Substitutions in a nanobody designed against a HEPN domain protein

The surface covered by the modelled nanobody was a largely helical patch, with adjoining loops, on a HEPN domain-containing protein from Alphaproteobacteria. It combined several alanines, a phenylalanine and a methionine with polar and positively charged side chains.

Target sequence: MAILNPEHLFQQAEQLIVPPAAGPPRQVNIRRAISAAYYGLFHATQIAAADQFVGKTKQGTPLYALGYRSVDHRDLRLLCEEVKKSKLSAKYLPFAPSGSFGANLQAFAFAVLELQEKRHEADYNPMIRVKSLDAQAAIRMARAALTRFEAARTQSQDAFLTLLTLLLFPPR

Starting nanobody: EVKLVESGGGLVQPGGSLRLSCAASGSTVSFFILGWYRQTPGKQRDLVADISSSGGTDYGDSVKGRFTISRDNTKNTVYLQMNSLKPEDTAVYYCYGFDTKFIEYWGQGTQVTVSS

Modelled complex:
Amino acid sequence: MAILNPEHLFQQAEQLIVPPAAGPPRQVNIRRAISAAYYGLFHATQIAAADQFVGKTKQGTPLYALGYRSVDHRDLRLLCEEVKKSKLSAKYLPFAPSGSFGANLQAFAFAVLELQEKRHEADYNPMIRVKSLDAQAAIRMARAALTRFEAARTQSQDAFLTLLTLLLFPPR
Amino acid sequence: EVKLVESGGGLVQPGGSLRLSCAASGSTVSFFILGWYRQTPGKQRDLVADISSSGGTDYGDSVKGRFTISRDNTKNTVYLQMNSLKPEDTAVYYCYGFDTKFIEYWGQGTQVTVSS
């Protein structure tokens, strides 16, 4: 079992928008770069959840793979919709360590939501022309969001654990 | 073209208070995070506090309960109220901004010295 490295996905995204020897980058590569940027960030959340609840030393086991695959795009989106809020809904308020997830995780949540929207449009909307600059911005956003996510791991440990718990075990 | 300008630093005795301010010039930038880092010679910049436009805050462990961050979104200004200052708080304090395009900005720094 091969665990995807988020940095390699970001590097893939960057390579996809390097101009070829002749002509501009192809539209398909620009669109795929946006998807790879999002997936790099998404895989980072999968790794963090599996590391927390199964264990980093258990990578390569079926149990780790189960934890890793239990993170899903829809649940991440729904959680980030709450995490970005200044005032949490009654459903999530009991789990917030201090009434909010803090500035790092709010920025992360905002980026996840923006990147999911950009990925969806790049994947499914043939009516828009996606520019190389749009992909560059998406990659920058994904890298910055990962930096914010990792900062919360050390600076906001209770909020970070709460985020991972809610990601795998969303309240009804 | 966007500049973060700190003020309010200086010399203060242990147990004293200071209030730092940072104003952003550049009218069109929306900051998602505004905050403060500090640095002593030979060390990395450490988070002191930050605050998002939604009001979420983070504090460094050594300043929790003593420092309070706030912001005025209409003026793109962030404030740090520093109470119960200790000699260990002596550092250069940098204003930090993180805009809605995920670009980072740093101020020039202001010296805070806590000494008898």

All structures and outcomes described here were computed, and none was confirmed by experiment. Residues were numbered sequentially along each chain, without an antibody numbering scheme. Each variant was built from, and compared with, the best design so far, termed the reference.

The first variant applied D58S+F98Y+E104D to the CDR2 and CDR3 binding loops of the starting nanobody, which had no reliable placement on the target. Computed binding went down. The variant could not be placed either, leaving no contacts to explain the loss.

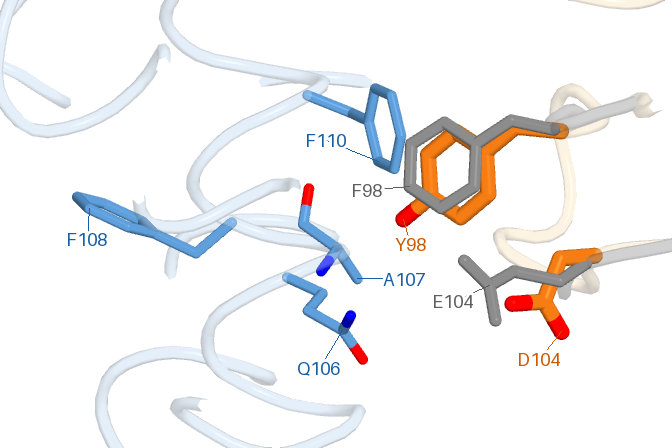
F98Y+E104D near target Gln106, Ala107 and Phe110, with old side chains gray, new ones orange and target residues blue. These views use one predicted model apiece and draw its polar contacts as dashes; the text counts only contacts that most of the models share.

T100M changed a CDR3 threonine of the starting design, whose contacts were likewise undefined. Predicted binding was far stronger, and this variant became the reference. The nanobody now took a definite position, with Met100 grazing target Phe110 and Met141. A longer, nonpolar side chain probably suited this hydrophobic patch, although such light contact hardly explained the size of the gain.

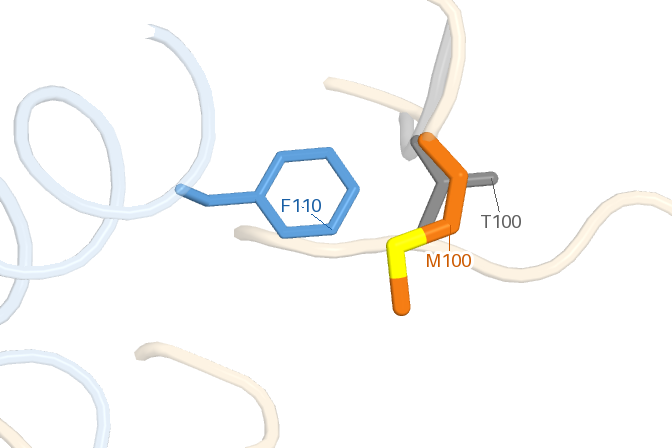
T100M beside target Phe110.

I33Y+D58W+F102W enlarged a residue in each binding loop. Ile33 in CDR1 had rested against target Ala103 and Arg148, and Asp58 had hydrogen-bonded to target Asn104 and Ser156. Phe102 in CDR3 had nestled among target Ala107, Phe110, Ala111, Met141, Ala144 and Ala145. The variant came out far behind in the prediction and lost its defined placement. Crowding was plausible, but no single substitution could be blamed.

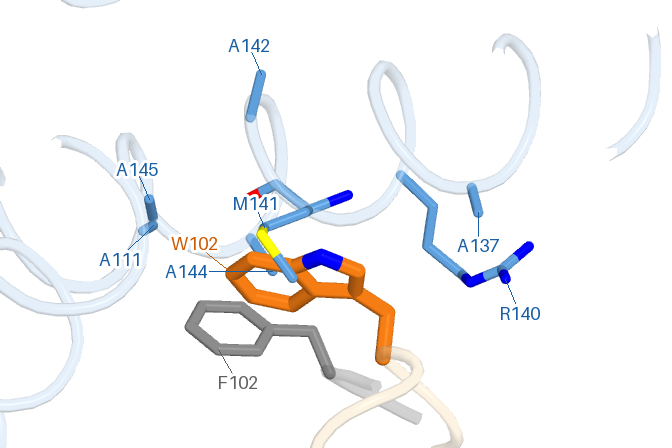
F102W among target Ala111, Met141, Ala144 and Ala145.

D58E lengthened the aspartate that lay against target Ala103 and Asn104 and bonded to Ser156 and to both the backbone and side chain of Asn104. Computed binding fell sharply, and no dependable complex emerged. With the charge preserved, this suggested that the hydrogen bonds required aspartate's shorter reach.

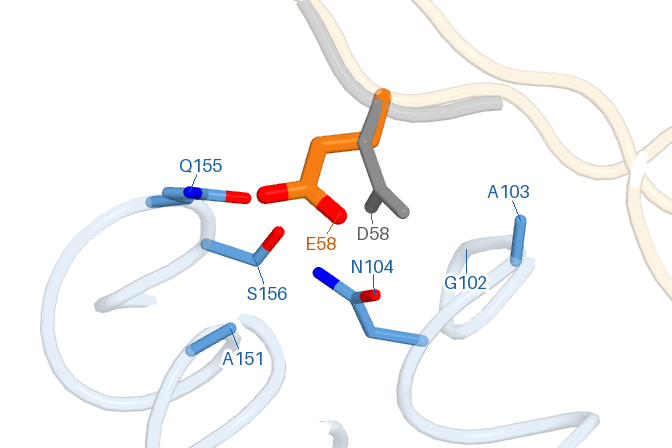
D58E near target Ala103, Asn104 and Ser156.

S52R replaced a CDR2 serine that touched target Ala103 and hydrogen-bonded to Gln106. The result was a large predicted loss, with the binding position unresolved. Arginine probably could not fit where serine had approached the helix so closely.

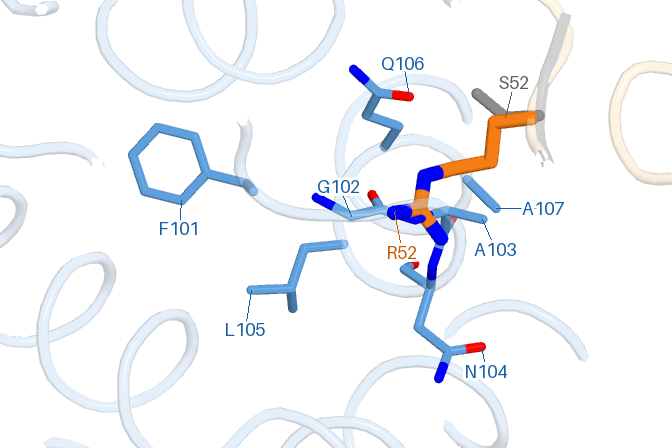
S52R beside target Ala103, Gln106 and Ala107.

F102Y added a hydroxyl to the ring seated among the target's alanines, Phe110 and Met141. It was predicted to be very harmful. Tyr102 hydrogen-bonded to the backbone of target Ala107 and Ala111 but no longer packed against Ala107, Phe110 or Ala145. Elsewhere, binder Leu47 met target Gln155 and the binder's Lys101 backbone bonded to target Arg140, while binder Ser54 lost its bond to target Lys84. The new interactions apparently could not repay the disturbed nonpolar fit.

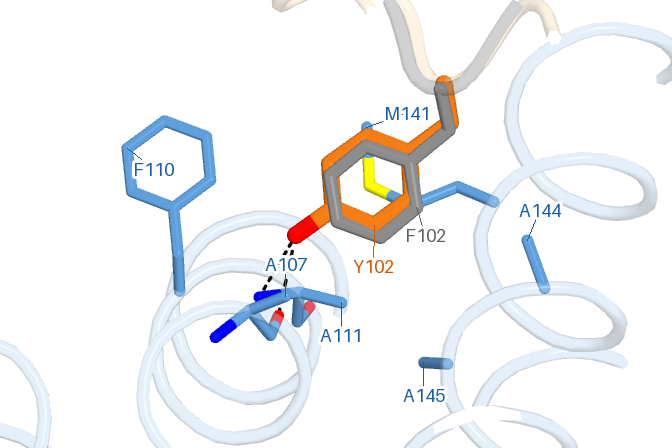
F102Y among target Ala107, Phe110, Ala111 and Met141.

I33L moved the branch point of the side chain lying against target Ala103 and Arg148. Predicted binding was much weaker, and the nanobody's position became uncertain. Because the two residues are alike in size and hydrophobicity, shape seemed to matter here.

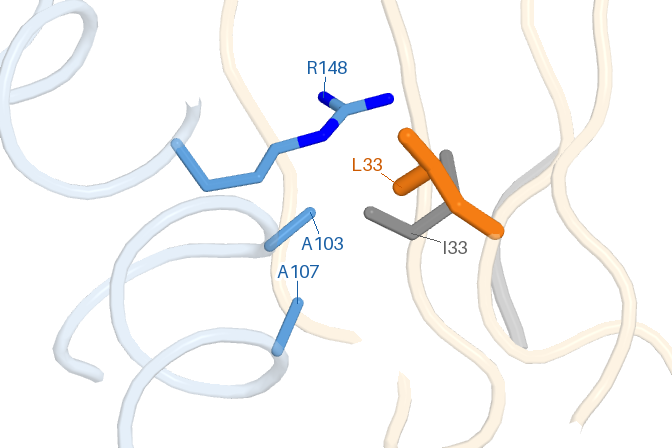
I33L near target Ala103, Ala107 and Arg148.

D58N put a neutral amide in place of the carboxylate bonded to target Asn104 and Ser156. Computed binding dropped steeply, with no trustworthy arrangement of the chains. Asparagine has nearly the same size but trades an acceptor oxygen for a donor group, so the site probably needed the charge or both acceptors.

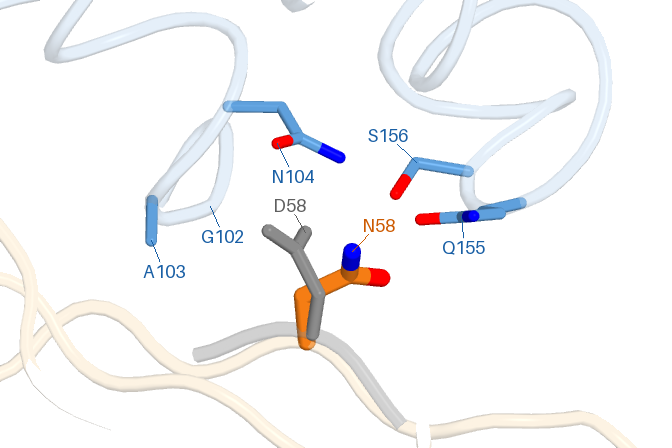
D58N beside target Ala103, Asn104 and Ser156.

Next came S54D+G55L+F102T. In CDR2, Ser54 had bonded to the backbone of target Lys84 and touched Ser86, and Gly55 had brushed target Gln106, while Phe102 had occupied the hydrophobic patch. A large predicted loss followed, and the complex was left undefined. Removal of the aromatic ring was a plausible cause, though inseparable from the CDR2 changes.

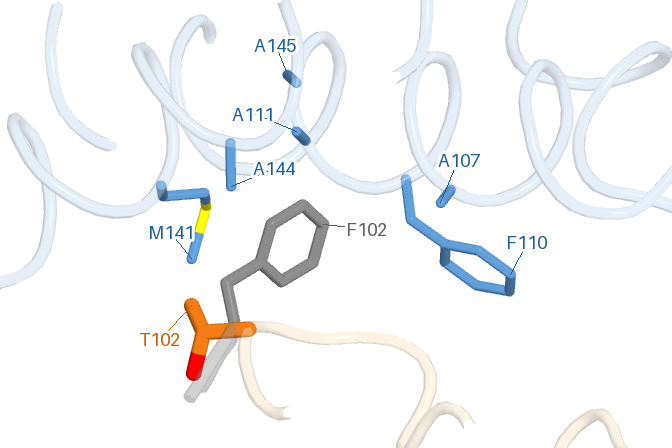
F102T facing target Ala107, Phe110, Met141 and Ala144.

D50L+S52P+T57S altered CDR2, where Asp50 formed a salt bridge with target Arg148, Ser52 bonded to target Gln106, and Thr57 skimmed target Gly102 and Ala103. The combination finished far behind in the prediction, without a settled position. Proline lacks serine's hydroxyl and may have distorted the loop, but its contribution was not isolated.

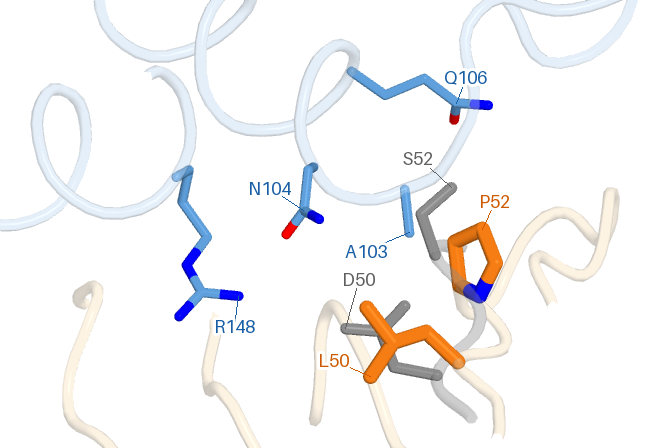
D50L+S52P near target Ala103, Gln106 and Arg148.

S54A removed the hydroxyl from the serine that bonded to the target's Lys84 backbone and touched Ser86. Computed binding went up, and the reference became T100M+S54A. Ala54 kept the Ser86 contact without the hydrogen bond. The contacts did not explain the gain, although that bond may have been worth less than the cost of stripping water from the hydroxyl.

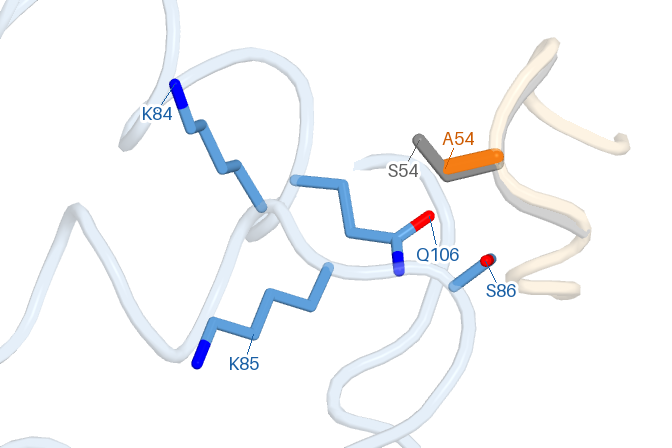
S54A beside target Lys84, Lys85 and Ser86.

S52E introduced an acid at the serine contacting target Ala103 and Gln106. Predicted binding weakened greatly, and no reliable interface remained. Since arginine had fared similarly, added bulk or the missing hydroxyl was a likelier cause than the sign of the charge.

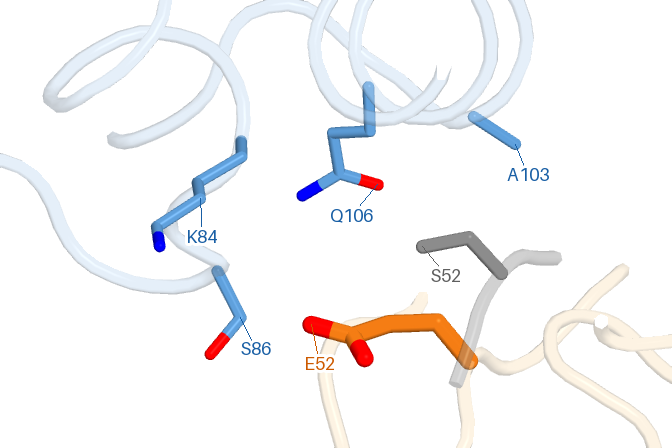
S52E near target Lys84, Ala103 and Gln106.

D58Y+Y96F+F102L changed Asp58, whose bonds in this reference also reached the target's Ala103 backbone; CDR3 Tyr96, which lay against and hydrogen-bonded to target Arg148; and Phe102 in the hydrophobic patch. Together they were predicted to be strongly harmful, and the nanobody could not be located with confidence. Each substitution removed an interacting group, so any might have contributed.

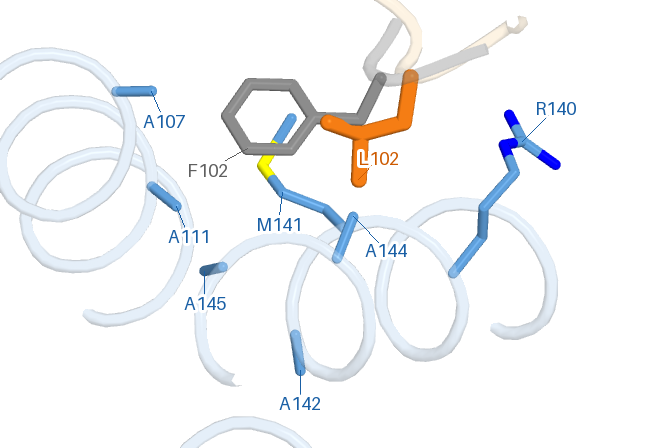
F102L among target Ala107, Ala111, Met141 and Ala145.

F32W+I51L+D58G replaced CDR1 Phe32, which lay across target Gln106, Ala107 and Phe110; CDR2 Ile51, in marginal contact with target Ala103; and the hydrogen-bonding Asp58. Computed binding went far down, leaving the placement unclear. Loss of the carboxylate may have sufficed, so little could be concluded about the other two positions.

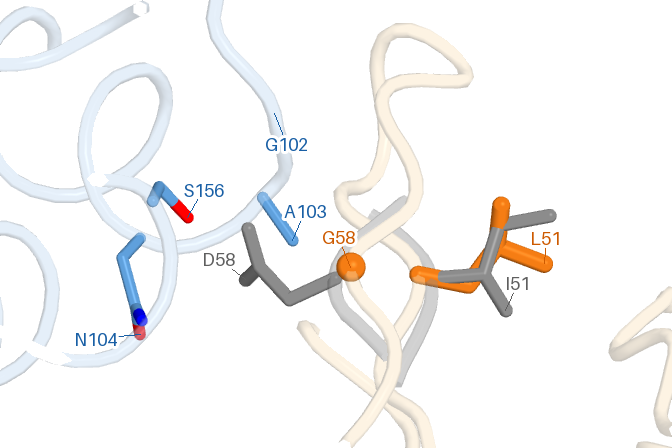
I51L+D58G near target Ala103, Asn104 and Ser156.

Y59F took the hydroxyl from a CDR2 tyrosine that only just reached target Gln155. It was predicted to be harmless but brought no clear gain, and the reference was retained. Phe59 made the same glancing contact, suggesting that the hydroxyl contributed little.

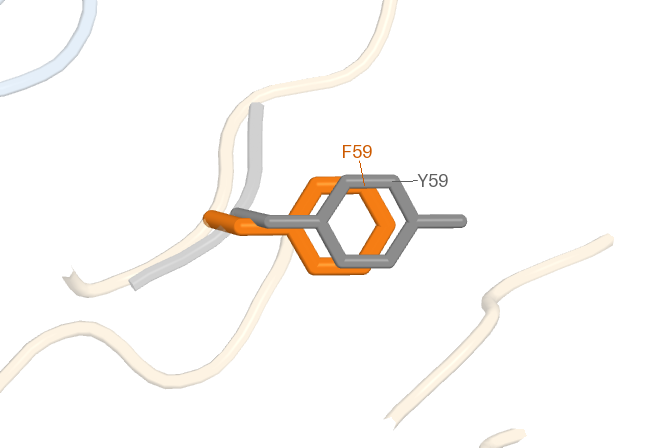
Y59F, with no target residue close enough to be drawn.

D58Y alone placed an aromatic ring at the position bonded to target Ala103, Asn104 and Ser156. The predicted loss was large, and the binding mode was unresolved. Like glutamate and asparagine, tyrosine presumably could not reproduce the bonds of a short carboxylate.

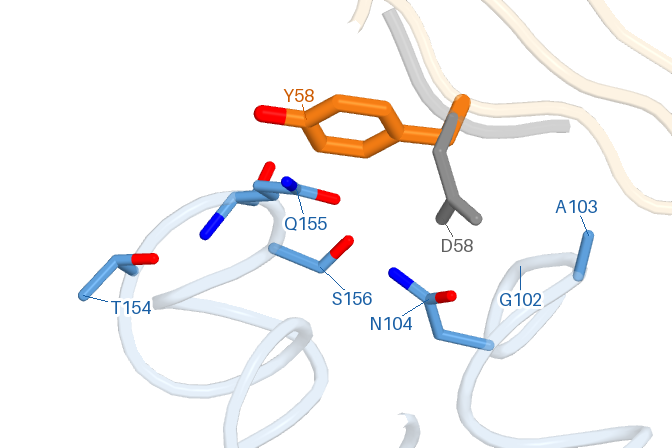
D58Y beside target Asn104, Gln155 and Ser156.

S30K+D50L+S53N replaced Asp50, the salt-bridge partner of target Arg148, along with serines in CDR1 and CDR2 that had no persistent target contact. The variant came out far ahead in the prediction and became the reference. Lys30 and Asn53 also lacked lasting contacts, and Leu50 lightly touched target Ala103, Asn104 and Arg148. That arginine now formed a salt bridge with binder Glu104 and lay against binder Phe98, while binder Asp58 gained contact with target Gly102. Removing Asp50 may have freed the arginine to engage CDR3. However, D50L was never tested alone and had also appeared in a large predicted loss, so the credit belonged to the combination.

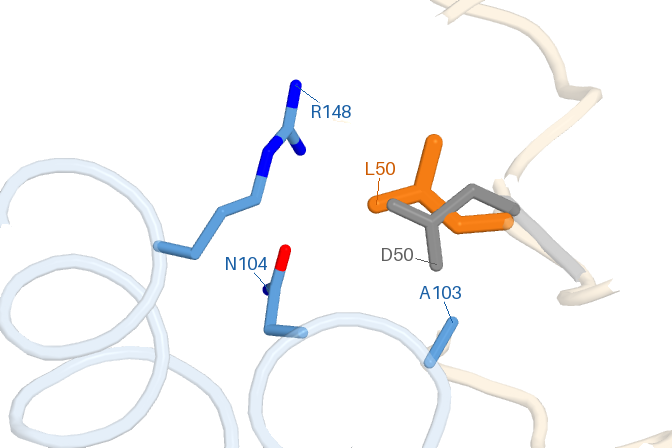
D50L near target Ala103, Asn104 and Arg148.

The best design overall carried S30K+D50L+S53N+S54A+T100M, with a confidently modelled interface and far stronger predicted binding than the start.

Final nanobody: EVKLVESGGGLVQPGGSLRLSCAASGSTVKFFILGWYRQTPGKQRDLVALISNAGGTDYGDSVKGRFTISRDNTKNTVYLQMNSLKPEDTAVYYCYGFDMKFIEYWGQGTQVTVSS

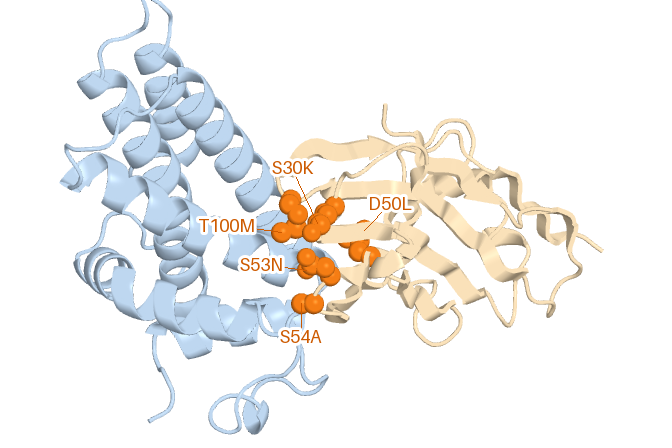
The final complex, with the target pale blue, the binder pale orange and side chains that differ from the start as orange spheres.

Against this target, the predictions favored nonpolar coverage of the patch around target Ala107, Phe110 and Met141, with binder Phe102 at its centre and Phe32 and Met100 alongside. They also favored precisely fitting binder side chains nearby: aspartate at 58 for target Ala103, Asn104 and Ser156, serine at 52 for target Gln106, and isoleucine at 33 for target Ala103 and Arg148. In the best design, that arginine was engaged by the binder's aromatic Tyr96 and Phe98 and acidic Glu104, with leucine at 50. Alanine was preferred to serine at binder position 54, whereas 59 accepted tyrosine or phenylalanine. The changes to avoid, by prediction, were long charged residues at 52 and even conservative substitutions at 33, 58 and 102.